Nanobody substitutions against a putative quinol monooxygenase from Cyanophyceae

This site on a putative quinol monooxygenase from Cyanophyceae sets greasy helix side chains beside a strand, a short loop and two glutamates. A binder has to cover the hydrocarbon without leaving nearby polar groups short of partners. All structures and binding outcomes here are computational predictions, not measured results.

Target sequence: MTVPTMHVVARIVAQAGCEEALRSALLALVEQTRQEPGCIRYDLFQNPADSTEFVTMEEWQDEAAIATHLAGEAVQSALAKCAPLLAKSPEIISYVKISA

Starting nanobody: QVQLQESGGGLVQPGGSLRLSCAASGLTSILDVTGWFRQAPGKEREFVAMISRLLGTTDYADSVKGRFTISRDNGKNTVYLQMDSLKPEDTAVYYCAAATRFSFDSPPEDFYDSWGQGTQVTVSS

This is the structural model for those sequences.
Amino acid sequence: MTVPTMHVVARIVAQAGCEEALRSALLALVEQTRQEPGCIRYDLFQNPADSTEFVTMEEWQDEAAIATHLAGEAVQSALAKCAPLLAKSPEIISYVKISA
Amino acid sequence: QVQLQESGGGLVQPGGSLRLSCAASGLTSILDVTGWFRQAPGKEREFVAMISRLLGTTDYADSVKGRFTISRDNGKNTVYLQMDSLKPEDTAVYYCAAATRFSFDSPPEDFYDSWGQGTQVTVSS
Repeated sequence: MTVPTMHVVARIVAQAGCEEALRSALLALVEQTRQEPGCIRYDLFQNPADSTEFVTMEEWQDEAAIATHLAGEAVQSALAKCAPLLAKSPEIISYVKISA
Repeated sequence: QVQLQESGGGLVQPGGSLRLSCAASGLTSILDVTGWFRQAPGKEREFVAMISRLLGTTDYADSVKGRFTISRDNGKNTVYLQMDSLKPEDTAVYYCAAATRFSFDSPPEDFYDSWGQGTQVTVSS
């Protein structure tokens, strides 16, 4: 019996005027993240009504994959580059899939 | 639903130590964050310390750094605040708070979704 995959949503909000810079940094992170072992899905979205708001929708093989990702160099490098662009720290939430 | 229960408060002389415990139920996200806040009479509630479950990341208010240590016992789903070298200005009601979401740094008070009822710590000679 397999361990259920983990679903994660991250909300990232740019300071006003920093939207395009943040978008570029996040797209680069998406490409690196999709190559990580245990990354099943990693998609980036932007709110059409609020261009400062971005969301990732993610699926990971297990808790270890999420921990490796969040502690990993790609995320840490992205945080260092994006910190002056953010209105607030990213918020990262796990969810349980309840549909088939 | 998340429920938090603080314990370990009390009366202590300056220079003394206390350990606060925050027992959680219903806190099941591996991404959760637990923090301690305090409120002295007539003052706004202020951040004290936080710890994340997944990475074990901790942070402290400057006023308590080096004197307070936050830790977690995942087997008991309990977070502790070890308070050493206590000063009269540490007198406050201490609140445990939790969120079922992760942050890399010390998030603001409104980040936390669940709060305990508080435990009194009094430091006086």

Numbering is sequential along each chain, with no antibody scheme applied. At the start, the nanobody's CDR1 meets target Glu63 and the strand from Ile92 to Ser94, CDR2 lies on the helix carrying Ala67, Leu70 and Ala71, and CDR3 spans helix, strand and loop. Each design is compared with the parent, the best design up to that point. Substituted residues are always the nanobody's.

The first design is p.Thr34Met + p.Pro107Gly, at CDR1 and CDR3 positions with no steady target contact. It is strongly disfavored by the calculation. No reliable bound arrangement emerges, and contacts do not explain why; either substitution might disturb the nanobody's own loops.

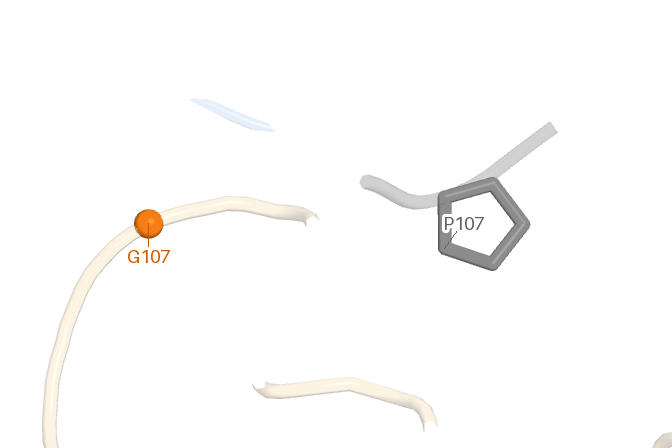
The p.Pro107Gly site on the parent's pose, with no target residue close enough to draw; in close-ups, old side chains are gray, new ones orange and target residues blue. Dashes in these pictures mark polar contacts in a single prediction; some don't hold up in repeat predictions, and the text doesn't count them.

In p.Ile30Pro + p.Thr100Asp, the outgoing CDR1 isoleucine rests against target Glu63, while the CDR3 threonine only grazes target Ile93. Predicted binding is stronger, and this becomes the parent. Pro30 touches target Met6 as well as Glu63, Asp100 still grazes Ile93, and nanobody Arg101 now packs against target Glu91. Proline may stiffen CDR1 usefully, but the credit cannot be divided.

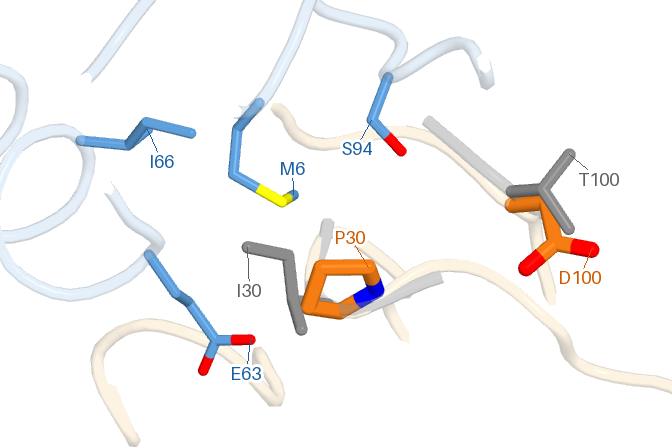
The p.Ile30Pro + p.Thr100Asp sites with target Met6, Glu63, Ile66 and Ser94.

The substitution p.Leu54Trp replaces a CDR2 leucine lying against target Glu63, Ile66 and Ala67. It is expected to reduce affinity sharply. The complex cannot be modelled with confidence, perhaps because an indole is too bulky for this patch of helix.

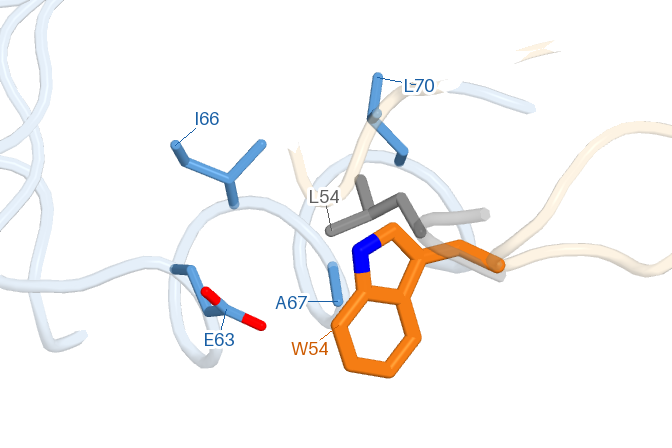
The p.Leu54Trp site with target Glu63, Ile66, Ala67 and Leu70.

Next, p.Asp32Arg reverses the charge of a CDR1 residue that has no lasting contact with the target. Predicted binding is much weaker, with no dependable placement. No lost contact accounts for this, although the aspartate might help organize its loop.

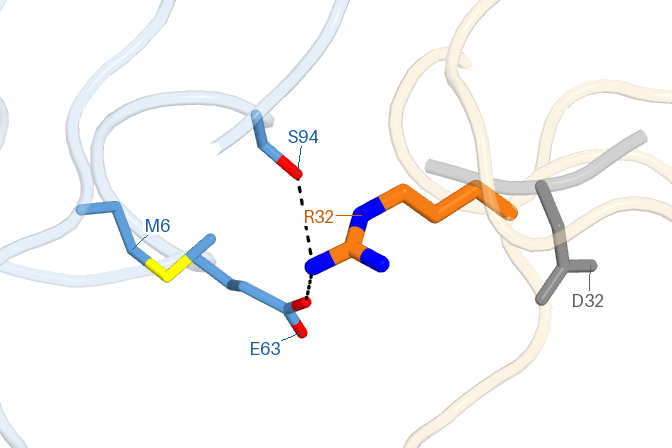
The p.Asp32Arg site with target Met6, Glu63 and Ser94.

With p.Leu31Ile, an isomer replaces the CDR1 leucine that covers target Ile92, Ile93 and Ser94. This is predicted to be severely damaging, and the binding geometry becomes uncertain. Branching next to the backbone probably spoils the fit to the strand, even though hydrophobicity is preserved.

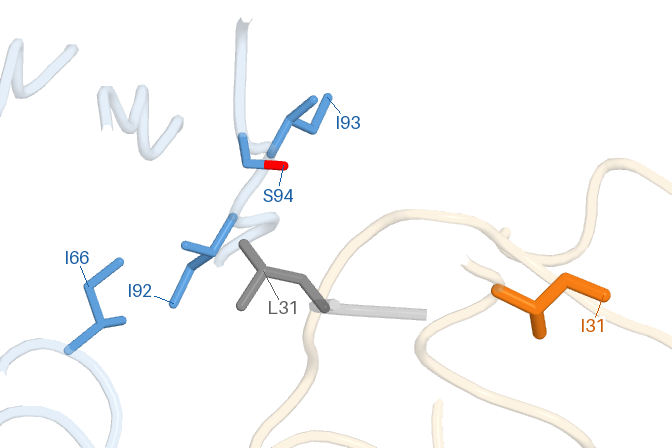
The p.Leu31Ile site on the parent's pose, with target Ile66, Ile92, Ile93 and Ser94.

The design p.Pro30Asn + p.Phe102Tyr alters the proline touching target Met6 and Glu63, and a CDR3 phenylalanine that packs against target Leu70 and Ile92 and forms a backbone-to-backbone hydrogen bond with Ile92. The calculation disfavors it. Asn30 hydrogen-bonds to Glu63 but loses Met6, while Tyr102 keeps the old contacts. The cost could lie in a looser CDR1 or a hydroxyl in greasy surroundings.

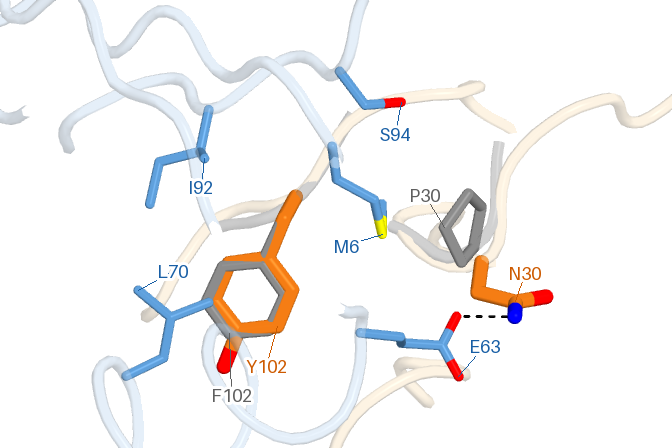
The p.Pro30Asn + p.Phe102Tyr sites with target Met6, Glu63, Leu70, Ile92 and Ser94.

In CDR3, p.Phe104Pro + p.Asp105Ser replaces a ring nestled among target Leu70, Val75, Leu79 and Ile92, and an aspartate hydrogen-bonded to target Ser89. Predicted binding is far weaker, and no trustworthy complex forms. Proline is unlikely to fill that hydrophobic cluster, though the serine may share the blame.

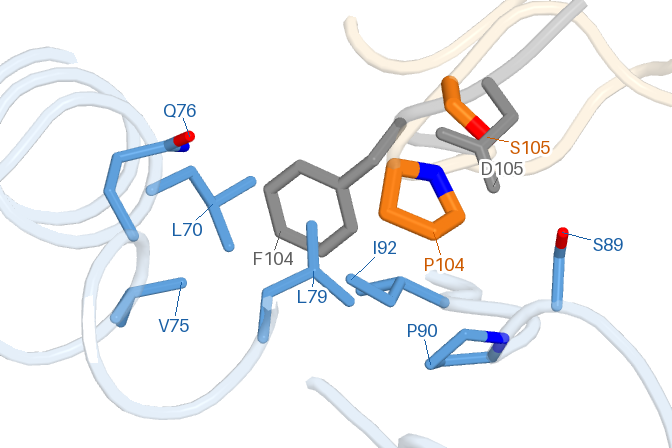
The p.Phe104Pro + p.Asp105Ser sites on the parent's pose, with target Leu70, Val75, Leu79, Ser89 and Ile92.

The pair p.Ser29Thr + p.Phe102Lys changes a CDR1 serine hydrogen-bonded to target Ser94 and the ring on target Leu70 and Ile92. It is expected to reduce affinity greatly, leaving the nanobody without a clear position. Putting a charge against two aliphatic side chains is a plausible cause, but the threonine is not tested separately.

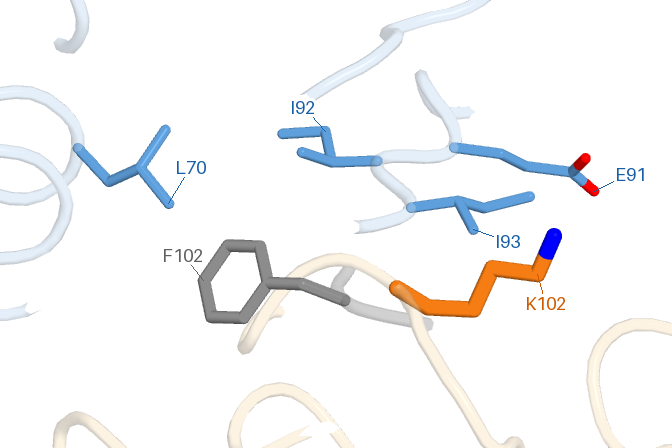
The p.Phe102Lys site on the parent's pose, with target Leu70, Glu91, Ile92 and Ile93.

The design p.Phe102Pro + p.Phe104Ile replaces both rings, which together cover target Leu70, Val75, Leu79 and Ile92. It is heavily disfavored by the calculation and yields no credible binding mode. Both new side chains are smaller, and proline lacks the amide hydrogen that pairing with the Ile92 backbone may need.

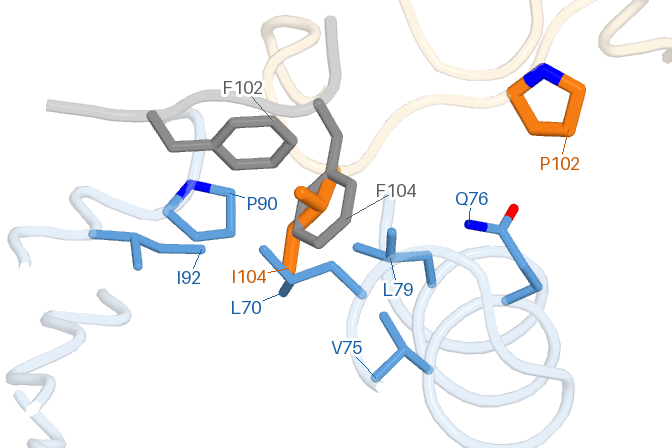
The p.Phe102Pro + p.Phe104Ile sites with target Leu70, Val75, Leu79 and Ile92.

Back in CDR2, p.Leu55His exchanges a leucine that contacts target Ala67, Leu70 and Ala71. Predicted binding is much weaker. His55 retains only Ala67, and nanobody Leu54 loses target Ile66. The polar imidazole seems a poor match for this nonpolar helix face.

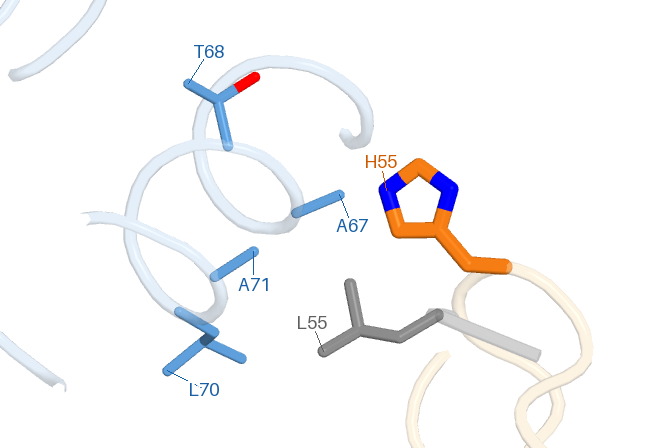
The p.Leu55His site with target Ala67, Thr68, Leu70 and Ala71.

The substitution p.Ser103Leu enlarges a CDR3 serine that just brushes target Ser89 and Pro90. It is predicted to be tolerated, with essentially no change, and the parent stays. Leu103 packs against target Ser89 and Glu91, and nanobody Asp105 against Ser89, but extra hydrocarbon apparently earns little on this polar surface.

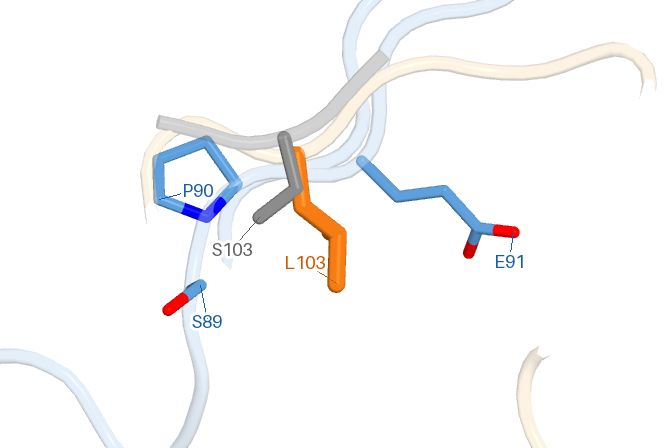
The p.Ser103Leu site with target Ser89, Pro90 and Glu91.

At the same lightly engaged serine, p.Ser103Thr adds a methyl group. The calculation favors it, and it is carried forward. Thr103 packs against target Ser89 and hydrogen-bonds to the backbone of target Pro90. Branching may hold the hydroxyl in position for a bond that leucine's side chain cannot make.

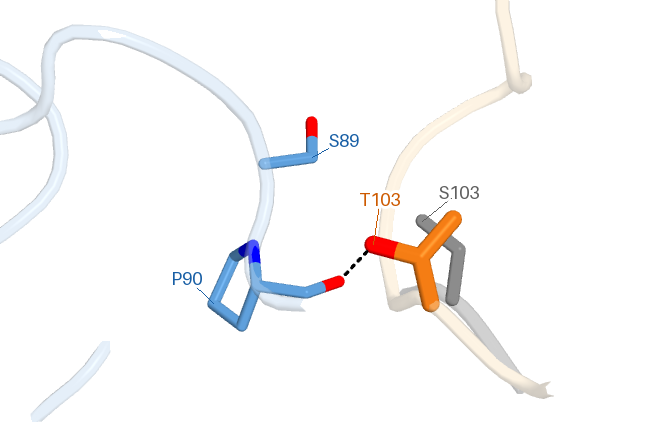
The p.Ser103Thr site with target Ser89 and Pro90.

In p.Arg101Ser + p.Phe102Ser, the outgoing CDR3 arginine forms a salt bridge with target Glu91 and leans on Ile93, beside the ring on Leu70 and Ile92. The pair is predicted to be highly damaging, with no convincing complex. Serines probably replace neither the charge pairing nor the hydrophobic cover.

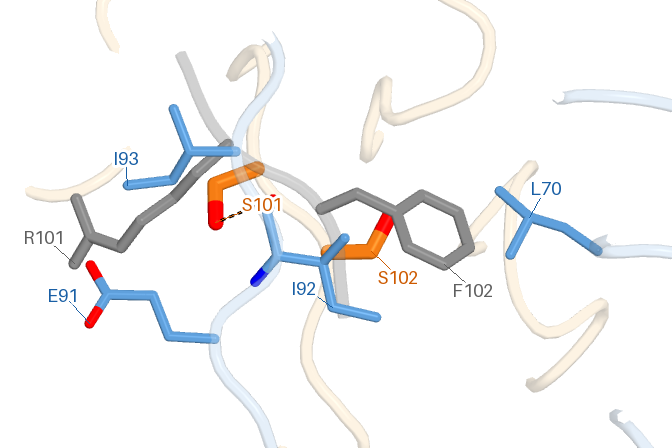
The p.Arg101Ser + p.Phe102Ser sites with target Leu70, Glu91, Ile92 and Ile93.

The design p.Leu55Glu + p.Phe104Met changes the leucine on target Ala67, Leu70 and Ala71 and the ring among target Leu70, Val75, Leu79 and Ile92. Expected affinity falls steeply, and the docking is unreliable. A carboxylate on a nonpolar face could be responsible, as could a flexible chain in place of a flat ring.

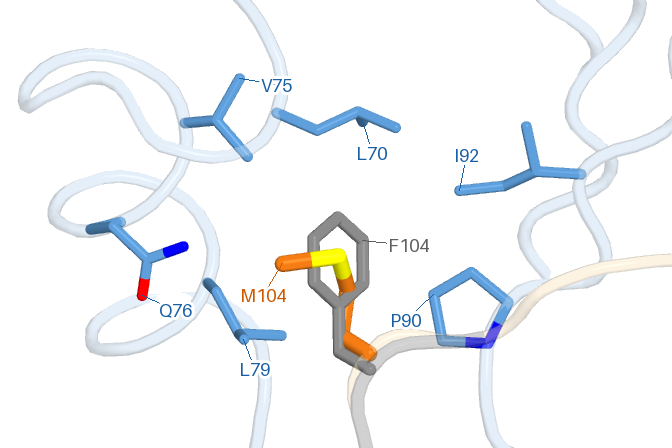
The p.Phe104Met site with target Leu70, Val75, Leu79 and Ile92.

With p.Arg101Lys, another base replaces the arginine that pairs with target Glu91 and touches Ile93. This is expected to enhance affinity, and it becomes the parent. Lys101 keeps the salt bridge and packs against both residues. The contacts differ little, so a neater fit for the slimmer side chain is only a guess.

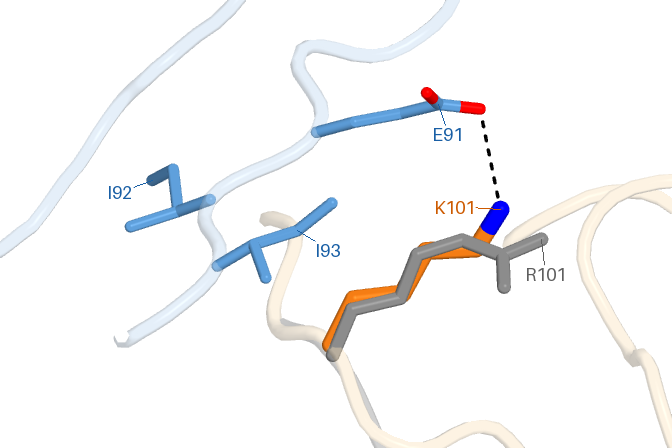
The p.Arg101Lys site with target Glu91, Ile92 and Ile93.

The substitution p.Pro30Leu acts on the CDR1 proline, which now contacts target Glu63. Predicted binding is weaker. Leu30 still meets Glu63, but nanobody Leu55 loses target Ala71. Together with the isoleucine and asparagine designs, this suggests that proline helps through loop shape.

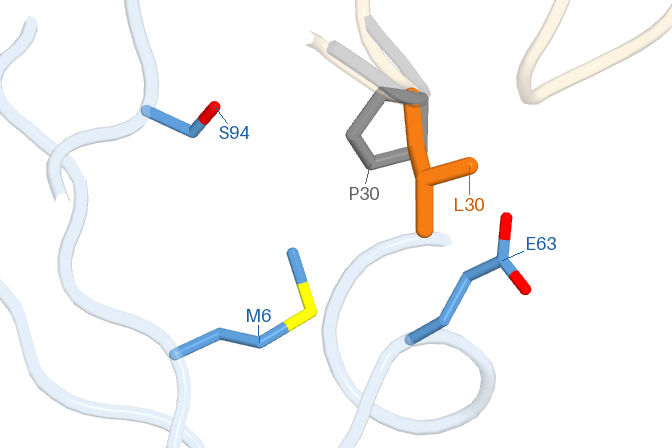
The p.Pro30Leu site with target Met6, Glu63 and Ser94.

In p.Ser52Asn + p.Pro107Arg, the CDR2 serine has no steady target contact and the CDR3 proline skims target Ser89. The pair is predicted to be advantageous and is kept. Neither new residue holds the target steadily. However, nanobody Thr103 trades packing on Ser89 for a hydrogen bond, and Phe104 gains a backbone hydrogen bond to Ser89 and packing on target Pro90. Either substitution may be reseating CDR3 indirectly.

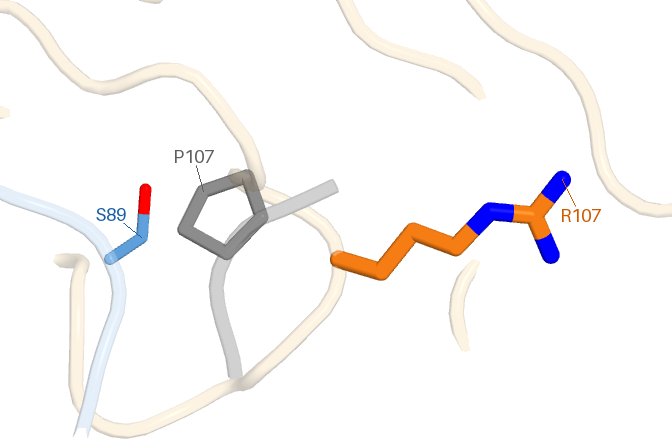
The p.Pro107Arg site with target Ser89.

The design p.Ser29Asn + p.Phe102Leu changes a serine now only brushing target Ser94 and the ring on target Leu70 and Ile92. It is disfavored by the calculation. Asn29 packs against Ser94 and hydrogen-bonds to its backbone, Leu102 preserves the ring's contacts, and nanobody Leu55 loses target Ala71. Leucine may fill the space less well, though the asparagine could also be responsible.

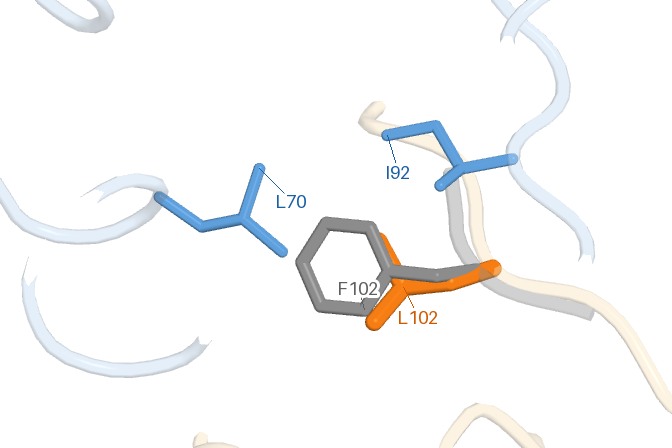
The p.Phe102Leu site with target Leu70 and Ile92.

The best design overall carries p.Ile30Pro + p.Ser52Asn + p.Thr100Asp + p.Arg101Lys + p.Ser103Thr + p.Pro107Arg. Its predicted binding is far stronger than that of the starting nanobody, and its interface is modelled with confidence.

Final nanobody: QVQLQESGGGLVQPGGSLRLSCAASGLTSPLDVTGWFRQAPGKEREFVAMINRLLGTTDYADSVKGRFTISRDNGKNTVYLQMDSLKPEDTAVYYCAAADKFTFDSRPEDFYDSWGQGTQVTVSS

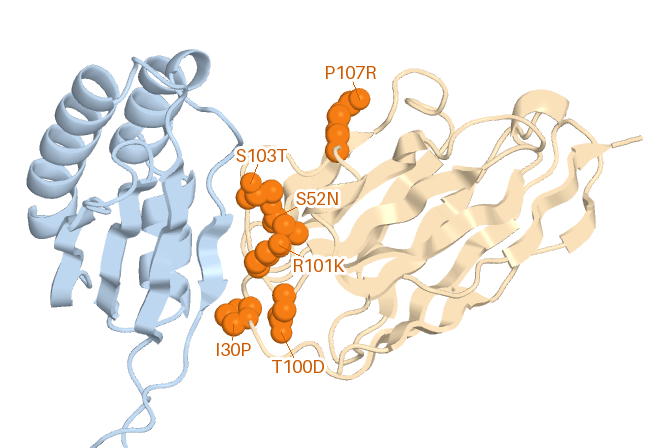
The whole final complex, with the target pale blue, the nanobody pale orange and side chains that differ from the start as orange spheres.

The predictions favor a closely fitted hydrophobic center. Nanobody Phe102 and Phe104 cover target Leu70, Val75, Leu79 and Ile92, with the Phe102 backbone paired to the strand; every design replacing either fares worse, though always with a second substitution. Leucine is preferred at nanobody position 31 against the strand and at 54 and 55 against the helix.

Around that center, the calculation favors proline at nanobody position 30 beside target Glu63, lysine at 101 opposite Glu91, and a small branched hydroxyl at 103 for Ser89 and Pro90, with Asp105 also engaging Ser89. Asp100, Asn52 and Arg107 are supported only as members of pairs. The predictions argue against early branching at 31, arginine at 32, a large ring at 54, and polar or charged side chains at 55 and 102.